# An antibody at the helix and strand of a NIPSNAP protein

A glutamate sat partway along a helix of the target, a NIPSNAP domain-containing protein, presenting its negative charge among alanines, a leucine and a tyrosine. The starting design, an antibody Fv, covered this helix and reached a neighbouring strand.

Target sequence: MITCFIRYEIDPFKKDAFAEYARAWGQVIPRNGVDLIGYFAPHEGSATTAYGVYNIESLAAYEAYRTRLAADPLGQANFDFARRERLFVKEDRVFLKNVSLPHGPKVAP

Starting antibody: VH: QVQLVESGGGVVQPGRSLRLSCAASGFPFSWMSMHWVRQAPGKGLEWVAVIFDDGRTKYSVDSVKGRFTISRDNSKNTLFLQMNSLRAEDTAVYYCAKVGNGYDAPNALAVWGQGTTVTVSS VL: QSVLTQPPSVSAAPGQKVTISCSGSSSNLEKAEFSWYQQLPGTAPKLLIYDNNKRPSGIPDRFSGSKSGTSTTLGITGLQTGDEADYYCGTYDDDTNHWVFGGGTKLTVL

Here is the predicted structure of the unmutated complex.
Amino acid sequence: MITCFIRYEIDPFKKDAFAEYARAWGQVIPRNGVDLIGYFAPHEGSATTAYGVYNIESLAAYEAYRTRLAADPLGQANFDFARRERLFVKEDRVFLKNVSLPHGPKVAP
Amino acid sequence: QVQLVESGGGVVQPGRSLRLSCAASGFPFSWMSMHWVRQAPGKGLEWVAVIFDDGRTKYSVDSVKGRFTISRDNSKNTLFLQMNSLRAEDTAVYYCAKVGNGYDAPNALAVWGQGTTVTVSS
Amino acid sequence: QSVLTQPPSVSAAPGQKVTISCSGSSSNLEKAEFSWYQQLPGTAPKLLIYDNNKRPSGIPDRFSGSKSGTSTTLGITGLQTGDEADYYCGTYDDDTNHWVFGGGTKLTVL
């Protein structure tokens, strides 16, 4: 099992739109078989840095997940929303192992 | 219709470089991981490399590490393989490939191009 | 690293059935999802079987797959001369984050 950390730089004037984007993923990501930990908006410090974080079994599972997400109408709509609103200046993704809990419990969607 | 079309193969001398391209159409290219697979004359299939949708997450077979670089241009729906320090054993047909879509073969290399031939000889 | 071992060749007569084995070398393959590929002479590989036993759209049901432990088997019934090809098993190896293929099996229809 690996954890995906997506770091976003968002438009600081579009935080409400980011929250809407994040709530949509809160429904769509778990129904496509991914253990969503959460989406995190700027609170204190940076005005523009946000995160999306989820667990997935492997990079092969990630590849398959992307094909399912691409075929999900609500997923398509949320990507279209983010593109139309120009929410993100930058997106940076890493896949990490949890070395403190290598076989930790699954979080139910 | 989903299509993958490779180009850029040719005959080159050992130690030289070559860049392969794979033009993709009929699917949301920027969402998908993309693969290179090669086949030496009279030999089996050998997976070469993958690049993920972010353009930064990459893996390759040990025999090409440090010599081959997989990359992509999502604005042009194009996959690349930069092959440096070419050796005779790199002689092969090179295919680009991807997994299936949605619920039809998402965990298998379901779509293949026609291949492009690279020959490394003196 | 995982290794997938296939017999180099198999043969059978038209109308008969054949099986092609693919043996995995590593215990991490016990959870693997195997796929099978057909390569007709001079053509690109074509997916026949995914997720151990599923057929993509357009593949006739005379092609079948199964898994036992770290091994997988392709079955072909009602052999036709057009089935004469090379056949490869493949899977994703979680330990290396690589795809791996078997060495291939040449099927001759006599």

Structures and binding changes alike came from a computer model's assessment of each interface, not from measurement. Numbering is sequential along each chain, and antibody residues are marked heavy or light. Each mutant was compared with the parent, the best design up to that point.

In the starting model, heavy S33, H35 and V99 surrounded that glutamate, target E63. Heavy W31 lay against target L69, A70 and F79, while heavy D53 formed salt bridges with target R66 and R93.

## Along the central helix

The first mutant combined heavy M32->H and S33->K and was predicted to be severely harmful. In the parent, heavy M32 rested on target T67 and heavy S33 on target E63. Lysine might seem a natural partner for glutamate, but the mutant could not be placed reliably on the target. Perhaps a long side chain did not fit where serine had been.

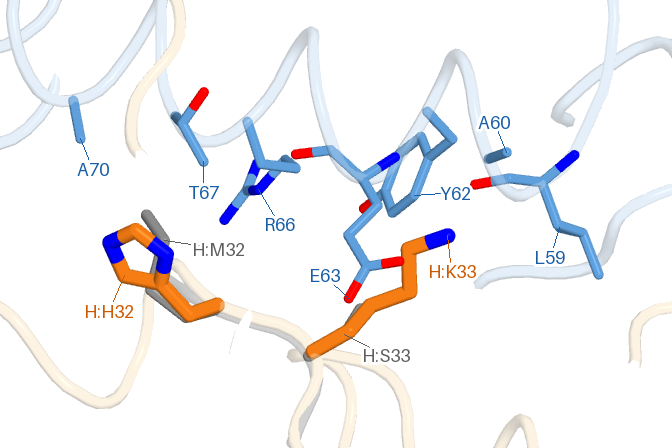
Heavy S33->K and M32->H overlaid on the parent's pose near target E63 and T67, with old side chains gray, new ones orange and target residues blue. The close-ups each come from a single predicted structure, whose polar contacts are dashed; the text follows the consensus of the predictions, so the two can differ.

Heavy F52->L, T57->P and G100->T, together with light Y92->F, were also predicted to be very harmful. Heavy F52 had lain against target L59 and Y62, and light Y92 against target A60, while heavy T57 and G100 had only grazed target F95 and T67, respectively. No dependable complex emerged. Losing the ring at heavy 52 could have cost packing, and adding a proline or removing a glycine could have reshaped the loops.

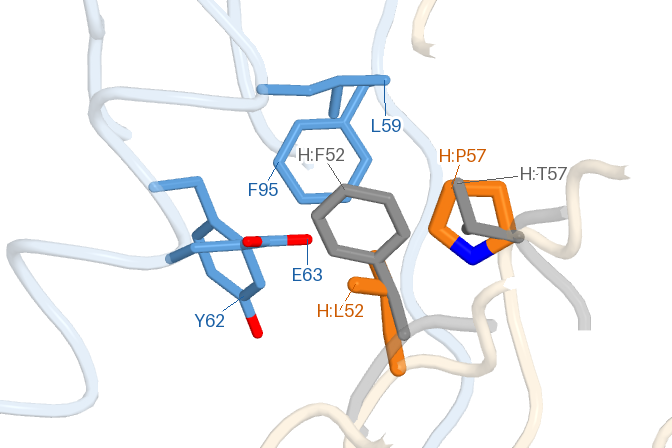
Heavy F52->L and T57->P beside target L59, Y62, E63 and F95.

With heavy W31->F and N101->L plus light H98->E and W99->R, the prediction was strongly helpful, and this mutant became the parent. Light W99 had hardly reached target E63, whereas arginine formed a salt bridge with it, giving the acid a positive partner. Heavy F31 kept the backbone hydrogen bond to target R66 and the packing on L69, A70 and F79, and added target Q76.

Heavy L101 only skimmed the helix, and light E98, like the histidine before it, made no lasting contact. Elsewhere, heavy P28 settled on target A70, heavy D53 packed against target R66, and the backbone of heavy G102 hydrogen-bonded to target T67. The salt bridge and the phenylalanine's fit were plausible sources of the gain, but neither was tested alone.

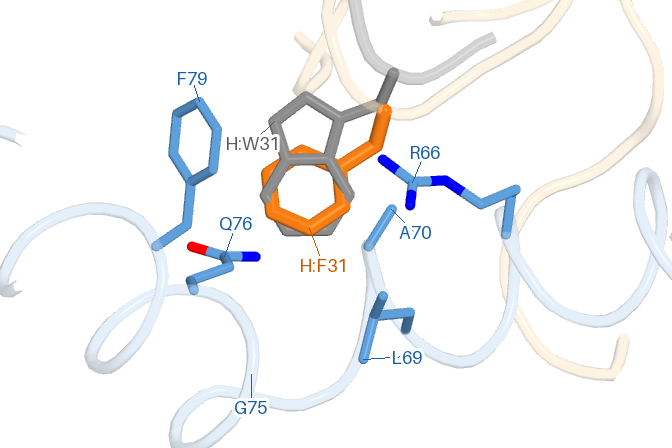
Heavy W31->F among target R66, L69, A70, Q76 and F79.

## The first heavy-chain loop

Heavy F31->W, M32->Q, S33->A and L101->D were predicted to do great harm. By now heavy S33 was hydrogen-bonded to target E63, a bond that alanine's side chain cannot make. The substitutions also replaced heavy F31 at the patch around target F79 and heavy M32 on target T67, and put a charge at the loosely engaged heavy 101. The modelled placement was too uncertain to show which mattered.

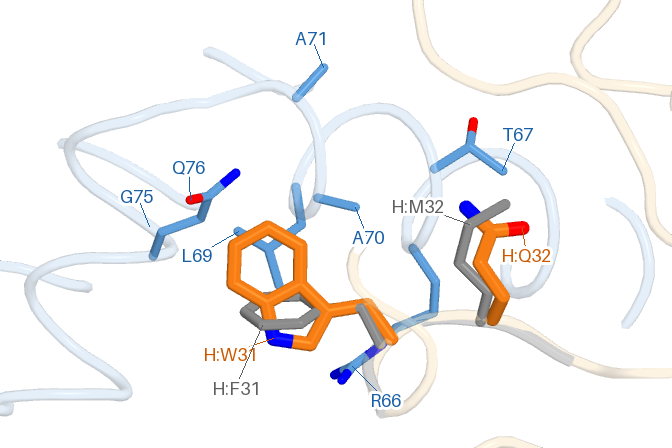
Heavy F31->W and M32->Q superimposed on the parent's pose, with target R66, T67, L69 and A70.

The pair heavy S30->L and S33->H likewise came out as highly harmful in the prediction. Heavy S30 had merely brushed target R66, while heavy S33 had both touched and hydrogen-bonded to target E63. There was no trustworthy structure to inspect, but histidine may have crowded the glutamate, as suspected for lysine.

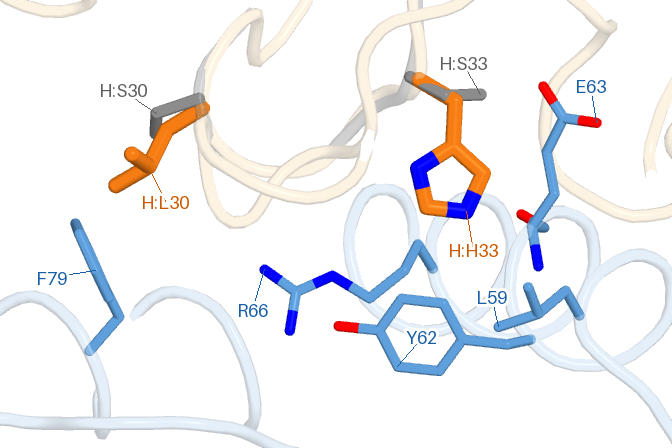
Heavy S33->H and S30->L laid over the parent's pose near target Y62, E63 and R66.

## The strand and the helix flank

Heavy D54->N with R56->K was predicted to be helpful, and both were carried forward. Heavy D54 had made only glancing contact with target R93, whereas asparagine hydrogen-bonded to that residue's backbone. An amide can both donate and accept hydrogen bonds, which may have suited the strand. Heavy R56 had by this stage only skirted target E91, D92 and R93, and lysine just brushed target D92. The backbone of heavy G100 also gained a hydrogen bond to target T67, while heavy F31 slipped off target Q76.

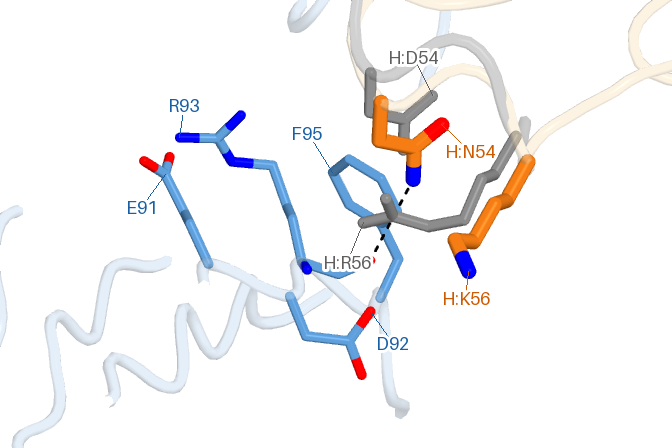
Heavy D54->N and R56->K beside target E91, D92, R93 and F95.

A mutant carrying heavy T57->N, Y103->V and P106->V with light Y92->R was predicted to be very harmful. Locally, each substitution added contact: heavy N57 met target F95, the valines touched more of the helix, and light R92 formed a salt bridge with target E63. However, heavy H35 lost its hydrogen bond to that glutamate, heavy V99 lost its packing there, and heavy Y59 left target L59. The new contacts may have displaced a better arrangement.

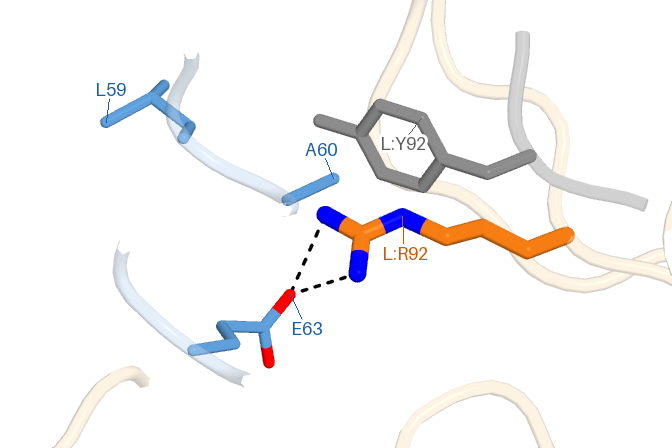
Light Y92->R next to target L59, A60 and E63.

## Around the target's arginines

The prediction for heavy D53->Q with light Y92->I was harmful. Glutamine kept the aspartate's hydrogen bond to target Y62 and its packing, but being neutral, it gave up the salt bridges to target R66 and R93. Light I92 scarcely reached target A60, where tyrosine had rested. Hydrogen bonds from heavy N54 and G100 also disappeared, and new packing elsewhere apparently did not compensate.

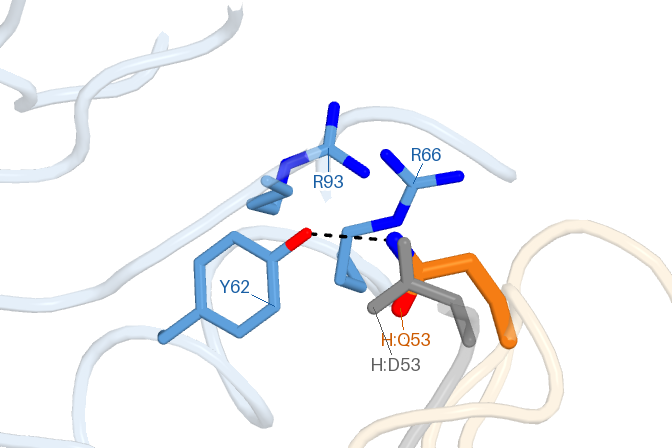
Heavy D53->Q with target Y62, R66 and R93.

Heavy D53->K and Y59->L were predicted to be severely harmful. Lysine brought a positive charge to a position that had paired with target R66 and R93, and leucine replaced the ring lying on target L59. No convincing complex was found. Repulsion was a reasonable inference, and both substitutions at heavy 53 were consistent with a need for negative charge.

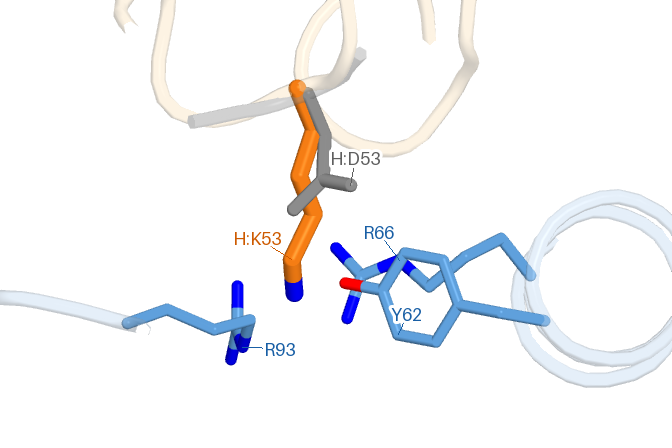
Heavy D53->K placed on the parent's pose beside target Y62, R66 and R93.

## The rim of the site

Together, heavy Y103->Q and light D94->K had a harmful predicted effect. Glutamine still lay against target R68, although without the aromatic face that tyrosine can offer an arginine. Light D94 had lightly touched target S58 and A60, but lysine held no steady contact, and heavy G100 lost its backbone hydrogen bond to target T67. The start of a helix generally favors nearby negative charge, which may have counted against the lysine.

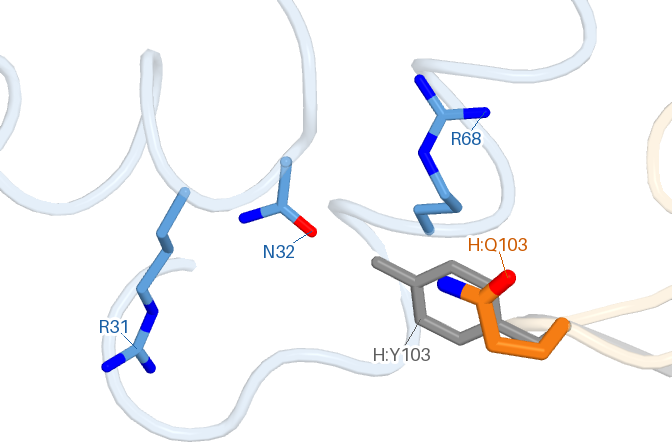
Heavy Y103->Q near target R31, N32 and R68.

Heavy F31->Q, M32->Y, F52->K and N54->Y were predicted to be deeply harmful. Polar side chains replaced the rings that had covered target L69, A70 and F79 on one side and target L59 and Y62 on the other. Bulky tyrosines took over the positions facing target T67 and R93. With no reliable placement, lost hydrophobic packing and crowding both remained possible causes.

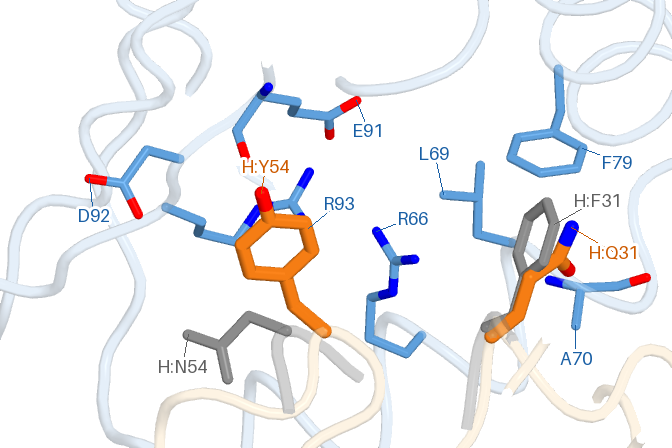
Heavy F31->Q and N54->Y overlaid on the parent's pose, with target L69, A70, F79 and R93.

## Across the light and heavy contacts

Heavy N54->D with light N97->L was predicted to be helpful and became the new parent. Light N97 had only grazed target L59, whereas leucine nestled against target L59, A60 and E63, a plausible match for the nonpolar start of the helix. The restored heavy D54 traded the hydrogen bond to the backbone of target R93 for packing and a salt bridge with that arginine. Heavy F31, F52 and P106 gained packing on target Q76, F95 and T67, respectively, while heavy V99 and G100 lost contacts with target T67. Both asparagine and aspartate at heavy 54 had now appeared in helpful mutants, so neither was clearly superior.

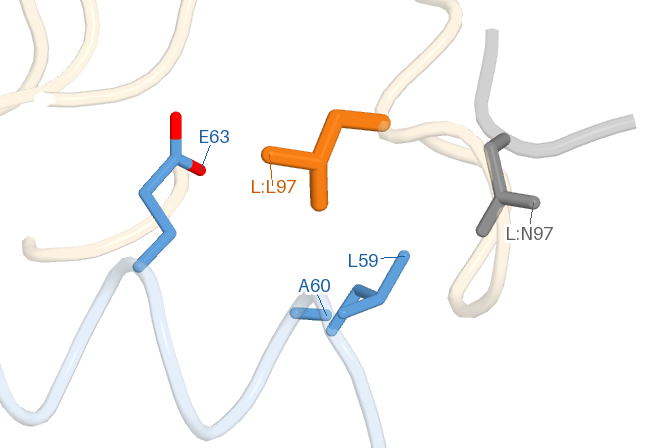
Light N97->L against target L59, A60 and E63, with the previous antibody laid onto the new pose.

For heavy S33->A with light Y92->R, the prediction was strongly harmful. Heavy A33 still touched target E63 but could not hydrogen-bond to it, and light R92 rested on target A60 as tyrosine had. Heavy N107 also lost its hydrogen bonds to target E63 and the backbone of target A60. Since the packing survived, the damage probably lay in the polar network.

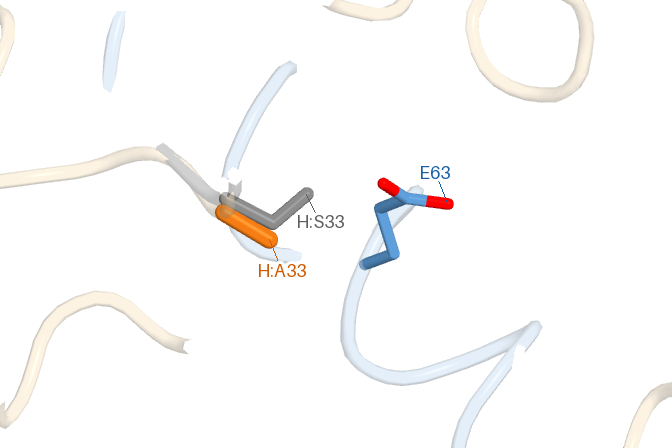
Heavy S33->A beside target E63.

Heavy F31->W, D54->N and L101->T, combined with light L97->D, were predicted to be very harmful. Tryptophan kept most of the phenylalanine's contacts but missed target Q76. Heavy N54 exchanged the salt bridge with target R93 for a bond to its backbone, and heavy T101 stayed marginal. Light D97 retained only target L59 and brought a negative charge to a position that had touched target E63. Heavy P28, F52 and D53 lost some packing too, suggesting that the interface loosened broadly.

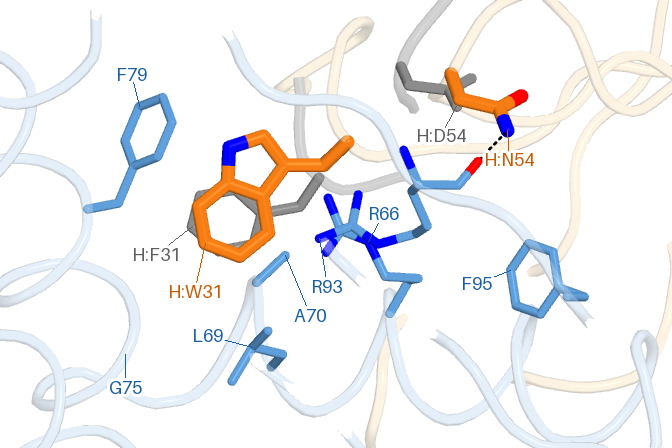
Heavy F31->W and D54->N with target R66, L69, A70, F79 and R93.

## What this target wants from a binder

The best design was the mutant that introduced heavy N54->D and light N97->L, and it was predicted to bind far better than the starting antibody. Its net substitutions were heavy W31->F, R56->K and N101->L, and light N97->L, H98->E and W99->R.

Final antibody: VH: QVQLVESGGGVVQPGRSLRLSCAASGFPFSFMSMHWVRQAPGKGLEWVAVIFDDGKTKYSVDSVKGRFTISRDNSKNTLFLQMNSLRAEDTAVYYCAKVGLGYDAPNALAVWGQGTTVTVSS VL: QSVLTQPPSVSAAPGQKVTISCSGSSSNLEKAEFSWYQQLPGTAPKLLIYDNNKRPSGIPDRFSGSKSGTSTTLGITGLQTGDEADYYCGTYDDDTLERVFGGGTKLTVL

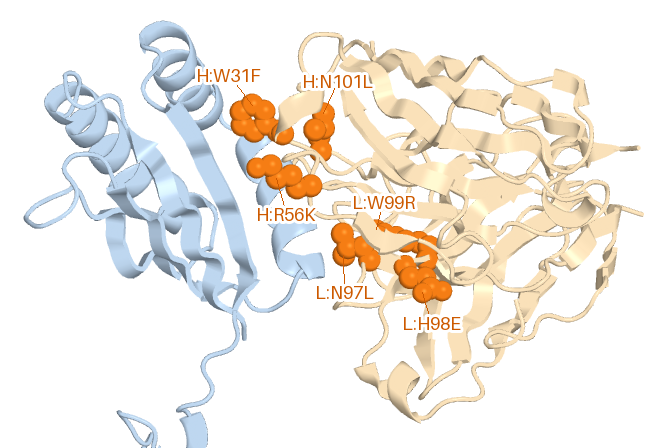
The final complex, with the target pale blue, the antibody pale orange and side chains that differ from the start shown as orange spheres.

Because substitutions always came in groups, preferences at single positions remain inferences. At the centre, the predictions favored surrounding target E63 with hydrogen bonds from a small heavy S33, heavy H35 and heavy N107, plus a positive partner at light 99. Facing target R66 and R93, they favored an acid at heavy 53, with either aspartate or asparagine at heavy 54.

Around this polar core, they favored hydrophobic packing: phenylalanine at heavy 31 for target L69, A70 and F79, aromatic rings at heavy 52 and 59 around target L59, and tyrosine at light 92 and leucine at light 97 near target A60. They disfavored mutants that enlarged heavy S33 or removed its hydroxyl, neutralized or reversed heavy D53, put arginine at light 92, or made the hydrophobic positions polar. Extra contacts did not pay in the model when they came at the expense of the hydrogen bonds around the target's glutamate.